# Fitting a nanobody to glutathione peroxidase

How does a binder grip a surface that mixes charged and greasy side chains? This site on *Microvirga* glutathione peroxidase sets lysines, arginines and an aspartate among hydrophobic residues, across strands and loops. Covering any polar group costs it water, which the binder must repay.

Target: MTDTLPDRLSSNPDSPFYNEELLAKGVGIRFNGTEKTNVDEYCVSEGWVRVTAGNAKDRFGNPMTIKLKGKVEPYLQTKA

Starting nanobody: EVQLQESGGGLVQAGGSLRLSCAASGRTSSIKYMGWFRQAPGKEREFVAEISWSGGDTYYADSVKGRFTISRDNAKNTVYLQMNSLKPEDTAVYYCAAAVGDDNDFDYWGQGTQVTVSS

Backbone model:
Amino acid sequence: MTDTLPDRLSSNPDSPFYNEELLAKGVGIRFNGTEKTNVDEYCVSEGWVRVTAGNAKDRFGNPMTIKLKGKVEPYLQTKA
Amino acid sequence: EVQLQESGGGLVQAGGSLRLSCAASGRTSSIKYMGWFRQAPGKEREFVAEISWSGGDTYYADSVKGRFTISRDNAKNTVYLQMNSLKPEDTAVYYCAAAVGDDNDFDYWGQGTQVTVSS
Repeated sequence: MTDTLPDRLSSNPDSPFYNEELLAKGVGIRFNGTEKTNVDEYCVSEGWVRVTAGNAKDRFGNPMTIKLKGKVEPYLQTKA
Repeated sequence: EVQLQESGGGLVQAGGSLRLSCAASGRTSSIKYMGWFRQAPGKEREFVAEISWSGGDTYYADSVKGRFTISRDNAKNTVYLQMNSLKPEDTAVYYCAAAVGDDNDFDYWGQGTQVTVSS
């Protein structure tokens, strides 16, 4: 058992990168050195986080999301 | 690889108009969609408008519908954002973005152009 998080992880159940077990442990994201909330997906090697882009829907009716480029440092949240 | 360069930003009075341009270079034949996003100080980046490259279909955020028009010139590999009836709330850095896949992912971004709308 390791405490390392995968290179890519999504909170969207329809994503191939969804992992319910890891998400249940609590995952935090530090983006460009600062904690970032409301992250839908991350990828460390490609250097991005996926976030919603306002209140708009995309052309398929899903929330519009975008990838923000930067330094991504995922971590397992400690229990309080 | 696609490079994007925005231009046309500036200072304008409320009620005024401004046209932004975004020139694409590199592997431009792979572009499927282009769009505009904006980010005001202290806020998250938000969607403004997008246009399909081959069909010319457009899509707008509700906050700009009726005031902003996205258009394209495929011969120049350029997309435009005509902004009319500008409000102070439209003040932001405007980013051009390009998608090369069939998904909704805008993988390529410009560096942004500042638009400031004074009251």

All structures and binding outcomes here come from computation, not experiment. Numbering runs sequentially along each chain, with no antibody scheme, and residues are the nanobody's unless marked as the target's. Each candidate is made from, and compared with, the template: the best design so far.

## CDR3 and CDR1

Problem: What does D107→L do in CDR3?

Solution: It is expected to hurt. D107 forms a salt bridge with target K67, which leucine cannot do. The candidate has no reliable pose, so its contacts are unknown.

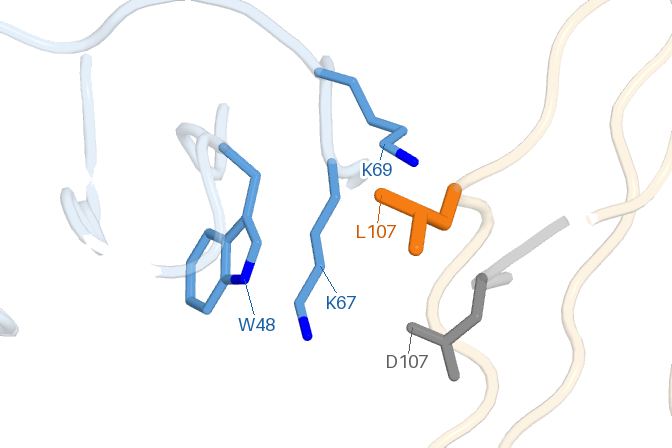
D107→L near target W48, K67 and K69, with the old side chain gray, the new one orange and target residues blue. The close-ups each come from a single predicted structure, whose polar contacts are dashed; the text counts only contacts that most of the models share.

Problem: How does Y33→N + N104→K, spanning CDR1 and CDR3, fare?

Solution: Predicted binding is essentially unchanged. N33 still rests against target R59 but lacks the tyrosine's hydrogen bond. K104 keeps touching target F60 while giving up hydrogen bonds to target D58 and R59, and Y59 loses its contacts too. Why these losses cost so little is unclear.

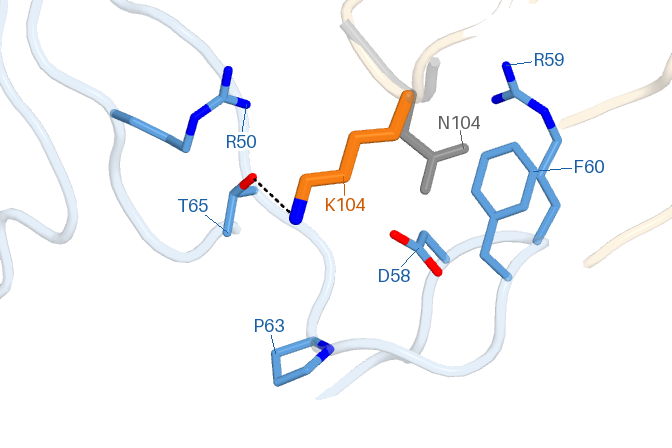
N104→K near target D58, R59 and F60.

Problem: What follows from D105→Q in CDR3?

Solution: The candidate is predicted to bind worse, and its placement is uncertain. D105 pairs with target R50 and K67, so a neutral amide probably sacrifices useful attraction.

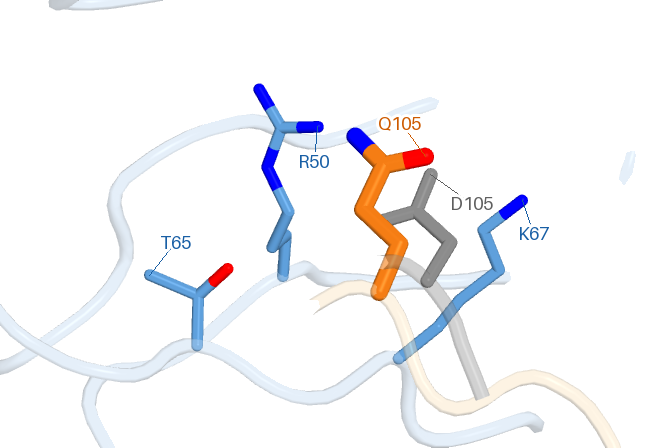
D105→Q near target R50, T65 and K67.

Problem: And Y33→E + D105→M?

Solution: This pair is expected to reduce affinity sharply, and no dependable pose emerges. It removes both the ring against target R59 and the acid between target R50 and K67, so neither substitution can be blamed alone.

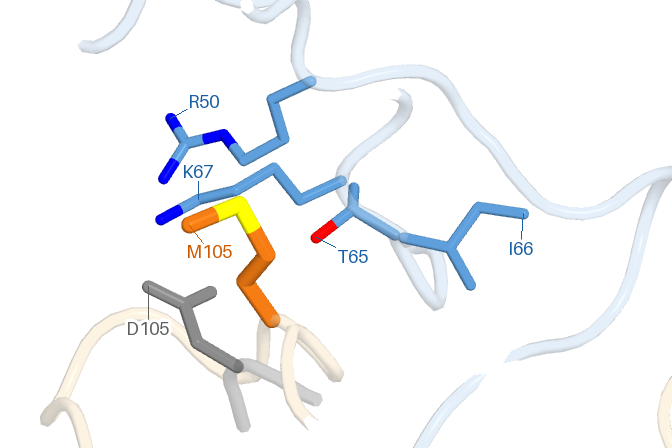
D105→M near target R50, I66 and K67.

## CDR2 and the neighbouring loops

Problem: What is the effect of Y59→K in CDR2?

Solution: Predicted binding is improved. The tyrosine lies against target K57 and D58 and hydrogen-bonds to the K57 backbone. Lysine trades that packing for hydrogen bonds to both backbones, plausibly because its flexible, positive tip suits carbonyl oxygens. This becomes the template.

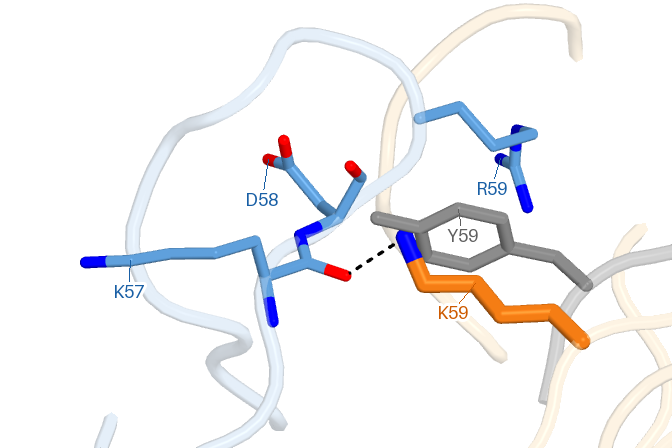
Y59→K near target K57, D58 and R59.

Problem: How does D105→E + F106→W fare in CDR3?

Solution: It is expected to enhance affinity. E105 keeps the salt bridge to target R50, although both 105 and D107 lose theirs to target K67. W106 grazes target R59, M64, T65 and I66, where phenylalanine has no lasting contact, and N104 gains a hydrogen bond to the target R59 backbone. Credit cannot be divided, and both substitutions enter the template.

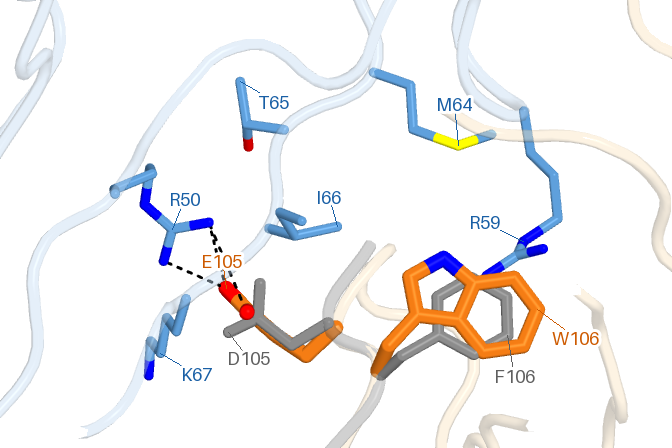
D105→E + F106→W near target R50, R59, M64, I66 and K67.

Problem: What does Y33→F do?

Solution: It is predicted to bind about as well. In this template Y33 only packs against target R59, as phenylalanine does, so the hydroxyl seems dispensable. N104's backbone bond to that arginine disappears at little apparent cost.

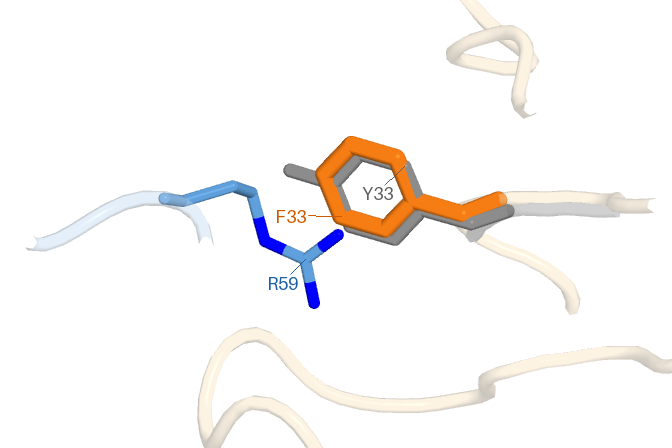
Y33→F beside target R59.

Problem: What about E105→W?

Solution: It is expected to hurt badly. Tryptophan spreads over target W48, R50, T65, I66 and K67, and both W106 and D107 gain polar contacts with target K67. But the salt bridge to target R50 goes, along with framework links from E44 to target K36 and from F47 to the target A53 backbone. The bulky ring may shift the whole nanobody.

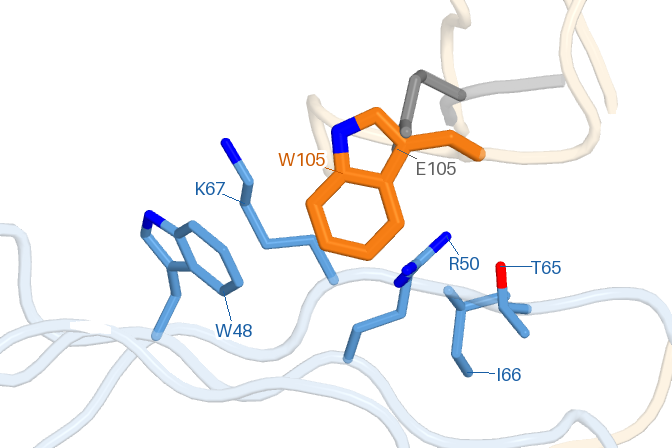
E105→W near target W48, R50, I66 and K67.

Problem: How does K59→D compare?

Solution: Predicted binding is reduced. Aspartate loses the hydrogen bond to the target K57 backbone and finds no stable partner, while N104's backbone bond also lapses. A short acid cannot donate to a carbonyl and may be repelled by target D58.

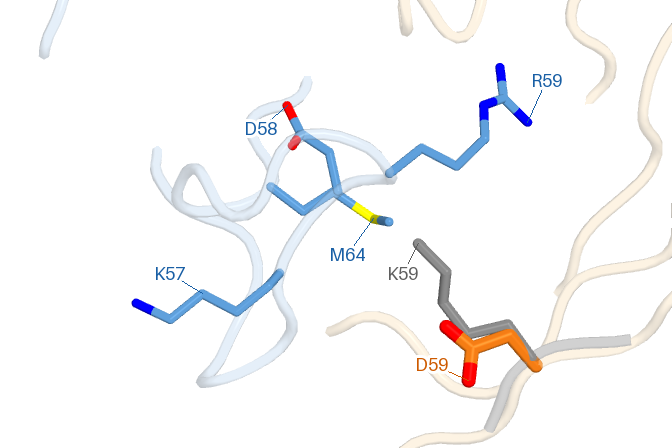
K59→D near target K57, D58 and R59.

Problem: What comes of Y33→W + D102→K?

Solution: Predicted binding hardly moves. W33 leans on target R59 as tyrosine does, K102 loses a faint contact with target F60, and N104's backbone bond drops out. Neither substitution adds a new partner.

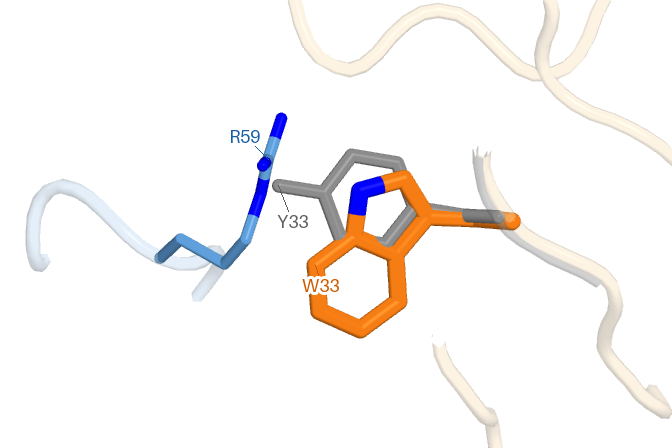
Y33→W beside target R59.

Problem: What does W106→L do?

Solution: The candidate is predicted to bind much worse, with no trustworthy pose. Tryptophan's light contacts with the target do not explain so large a loss. An aromatic ring here may support the shape of CDR3.

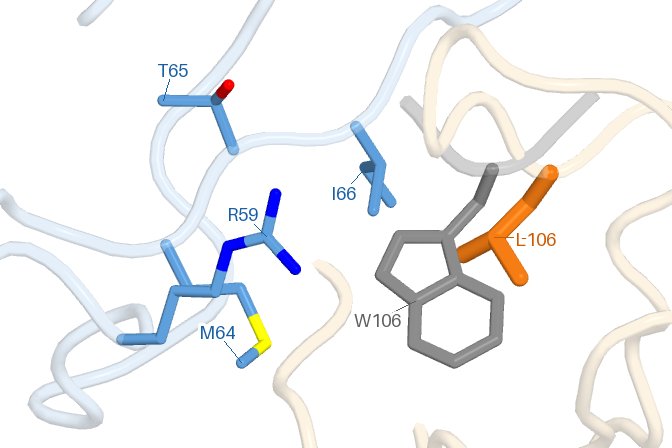
W106→L near target R59, M64, T65 and I66.

Problem: How does K59→L + D102→E fare?

Solution: Predicted binding stays about level. Leucine exchanges the hydrogen bond to target K57 for packing on target D58, E102 skims target R59 and F60, and N104 loses its backbone bond. Packing may substitute for lysine's bond, though the paired change leaves this uncertain.

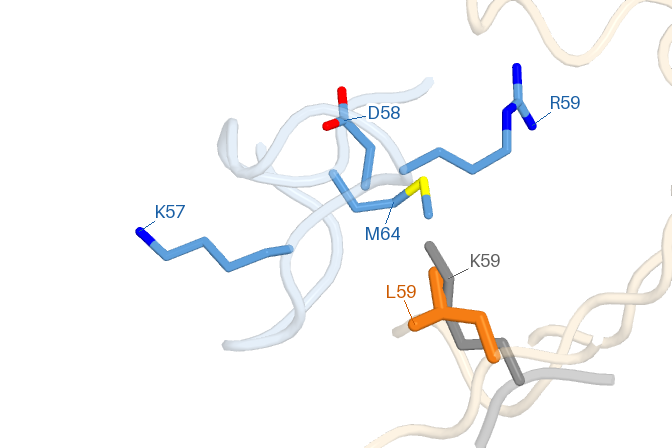
K59→L near target K57, D58 and M64.

## Along CDR3

Problem: What follows from G101→S?

Solution: It is expected neither to help nor to hurt. Glycine only brushes target R59 and serine makes no lasting contact, so little seems at stake.

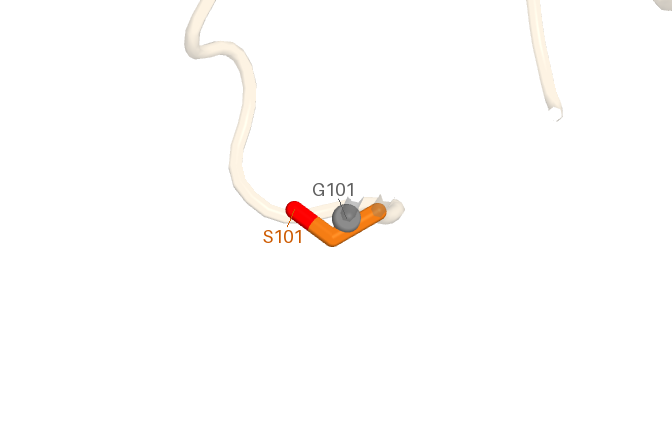
G101→S, with no target residue near enough to draw.

Problem: What does A99→Q do?

Solution: It is expected to help. Alanine has no steady partner, whereas the longer glutamine hydrogen-bonds to target R59. Y33 regains its hydrogen bond to that arginine and D107 its salt bridge to target K67, apparently outweighing N104's lost backbone bond and packing on target D58. This becomes the template.

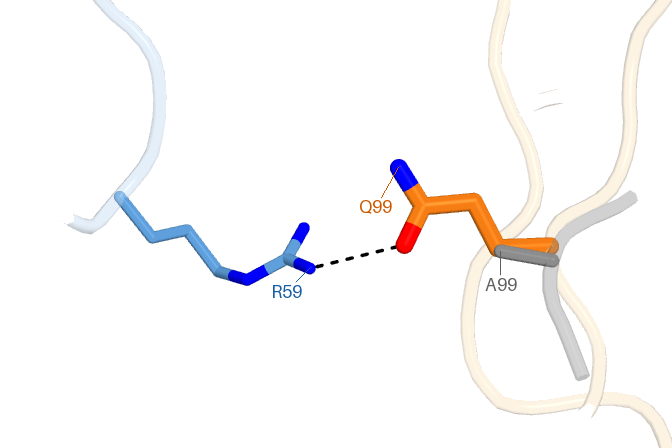
A99→Q beside target R59.

Problem: How does E105→W fare with Q99 present?

Solution: Predicted binding is greatly reduced. The ring again replaces the salt bridge to target R50 with broad packing, and W106 bonds to the backbones of target T65 and K67. The same E44 and F47 links break, and F37 leaves target A53. Local gains again seem to cost the framework its footing.

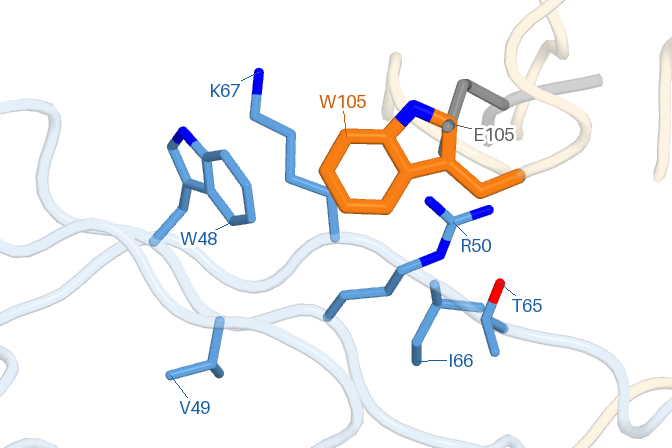
E105→W near target W48, R50, I66 and K67.

Problem: What is the effect of Q99→E + V100→L?

Solution: The candidate is predicted to bind worse. E99 forms a salt bridge with target R59, position 100 stays out of steady contact, and K59 and N104 gain contacts with target D58. However, Y33's hydrogen bond and D107's salt bridge vanish. A second acid may crowd an arginine already paired with E50, but the leucine could also be responsible.

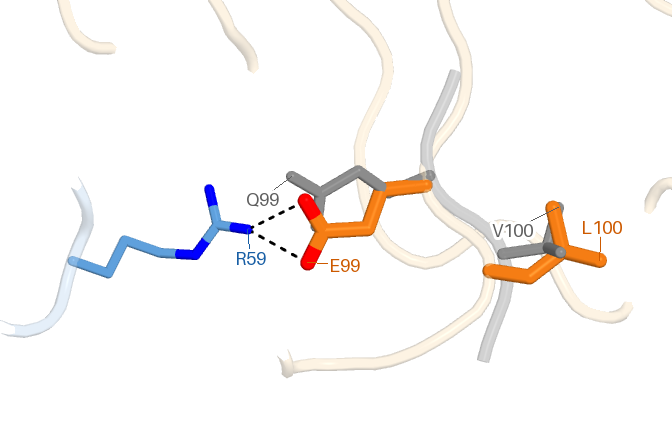
Q99→E + V100→L near target R59.

## The whole interface

The best design carries Y59→K + A99→Q + D105→E + F106→W. It has a confident modelled interface and is predicted to bind far better than the start.

Final nanobody: EVQLQESGGGLVQAGGSLRLSCAASGRTSSIKYMGWFRQAPGKEREFVAEISWSGGDTKYADSVKGRFTISRDNAKNTVYLQMNSLKPEDTAVYYCAAQVGDDNEWDYWGQGTQVTVSS

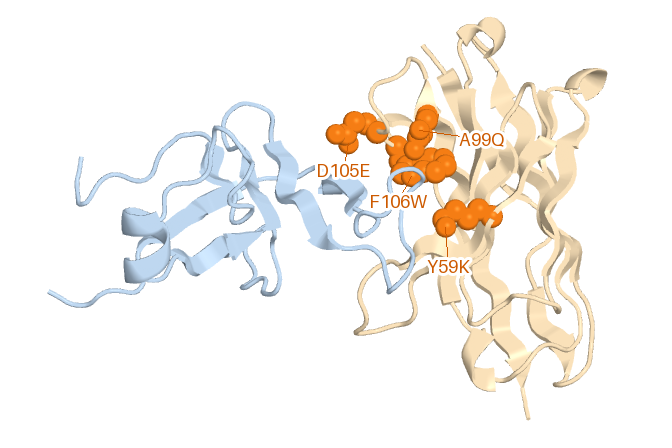
The final complex, with the target pale blue, the nanobody pale orange and side chains that differ from the start as orange spheres.

The predictions favor acids at 105 and 107, facing target R50 and K67, and an aromatic ring at 106. Around target R59 they favor glutamine at 99, alongside E50, Y33 and N104. Lysine at 59 suits the target K57 backbone, although leucine may serve. Positions 33, 101, 102 and 104 tolerate some change.

The framework, never substituted here, supplies the rest. F37, R45, F47 and W109 cover target A53, A56, M64 and I66, while E44 pairs with target K36.

The predictions argue against uncharged residues at 105, especially tryptophan, against leucine at 106 or 107, against aspartate at 59, and against combining E99 with L100.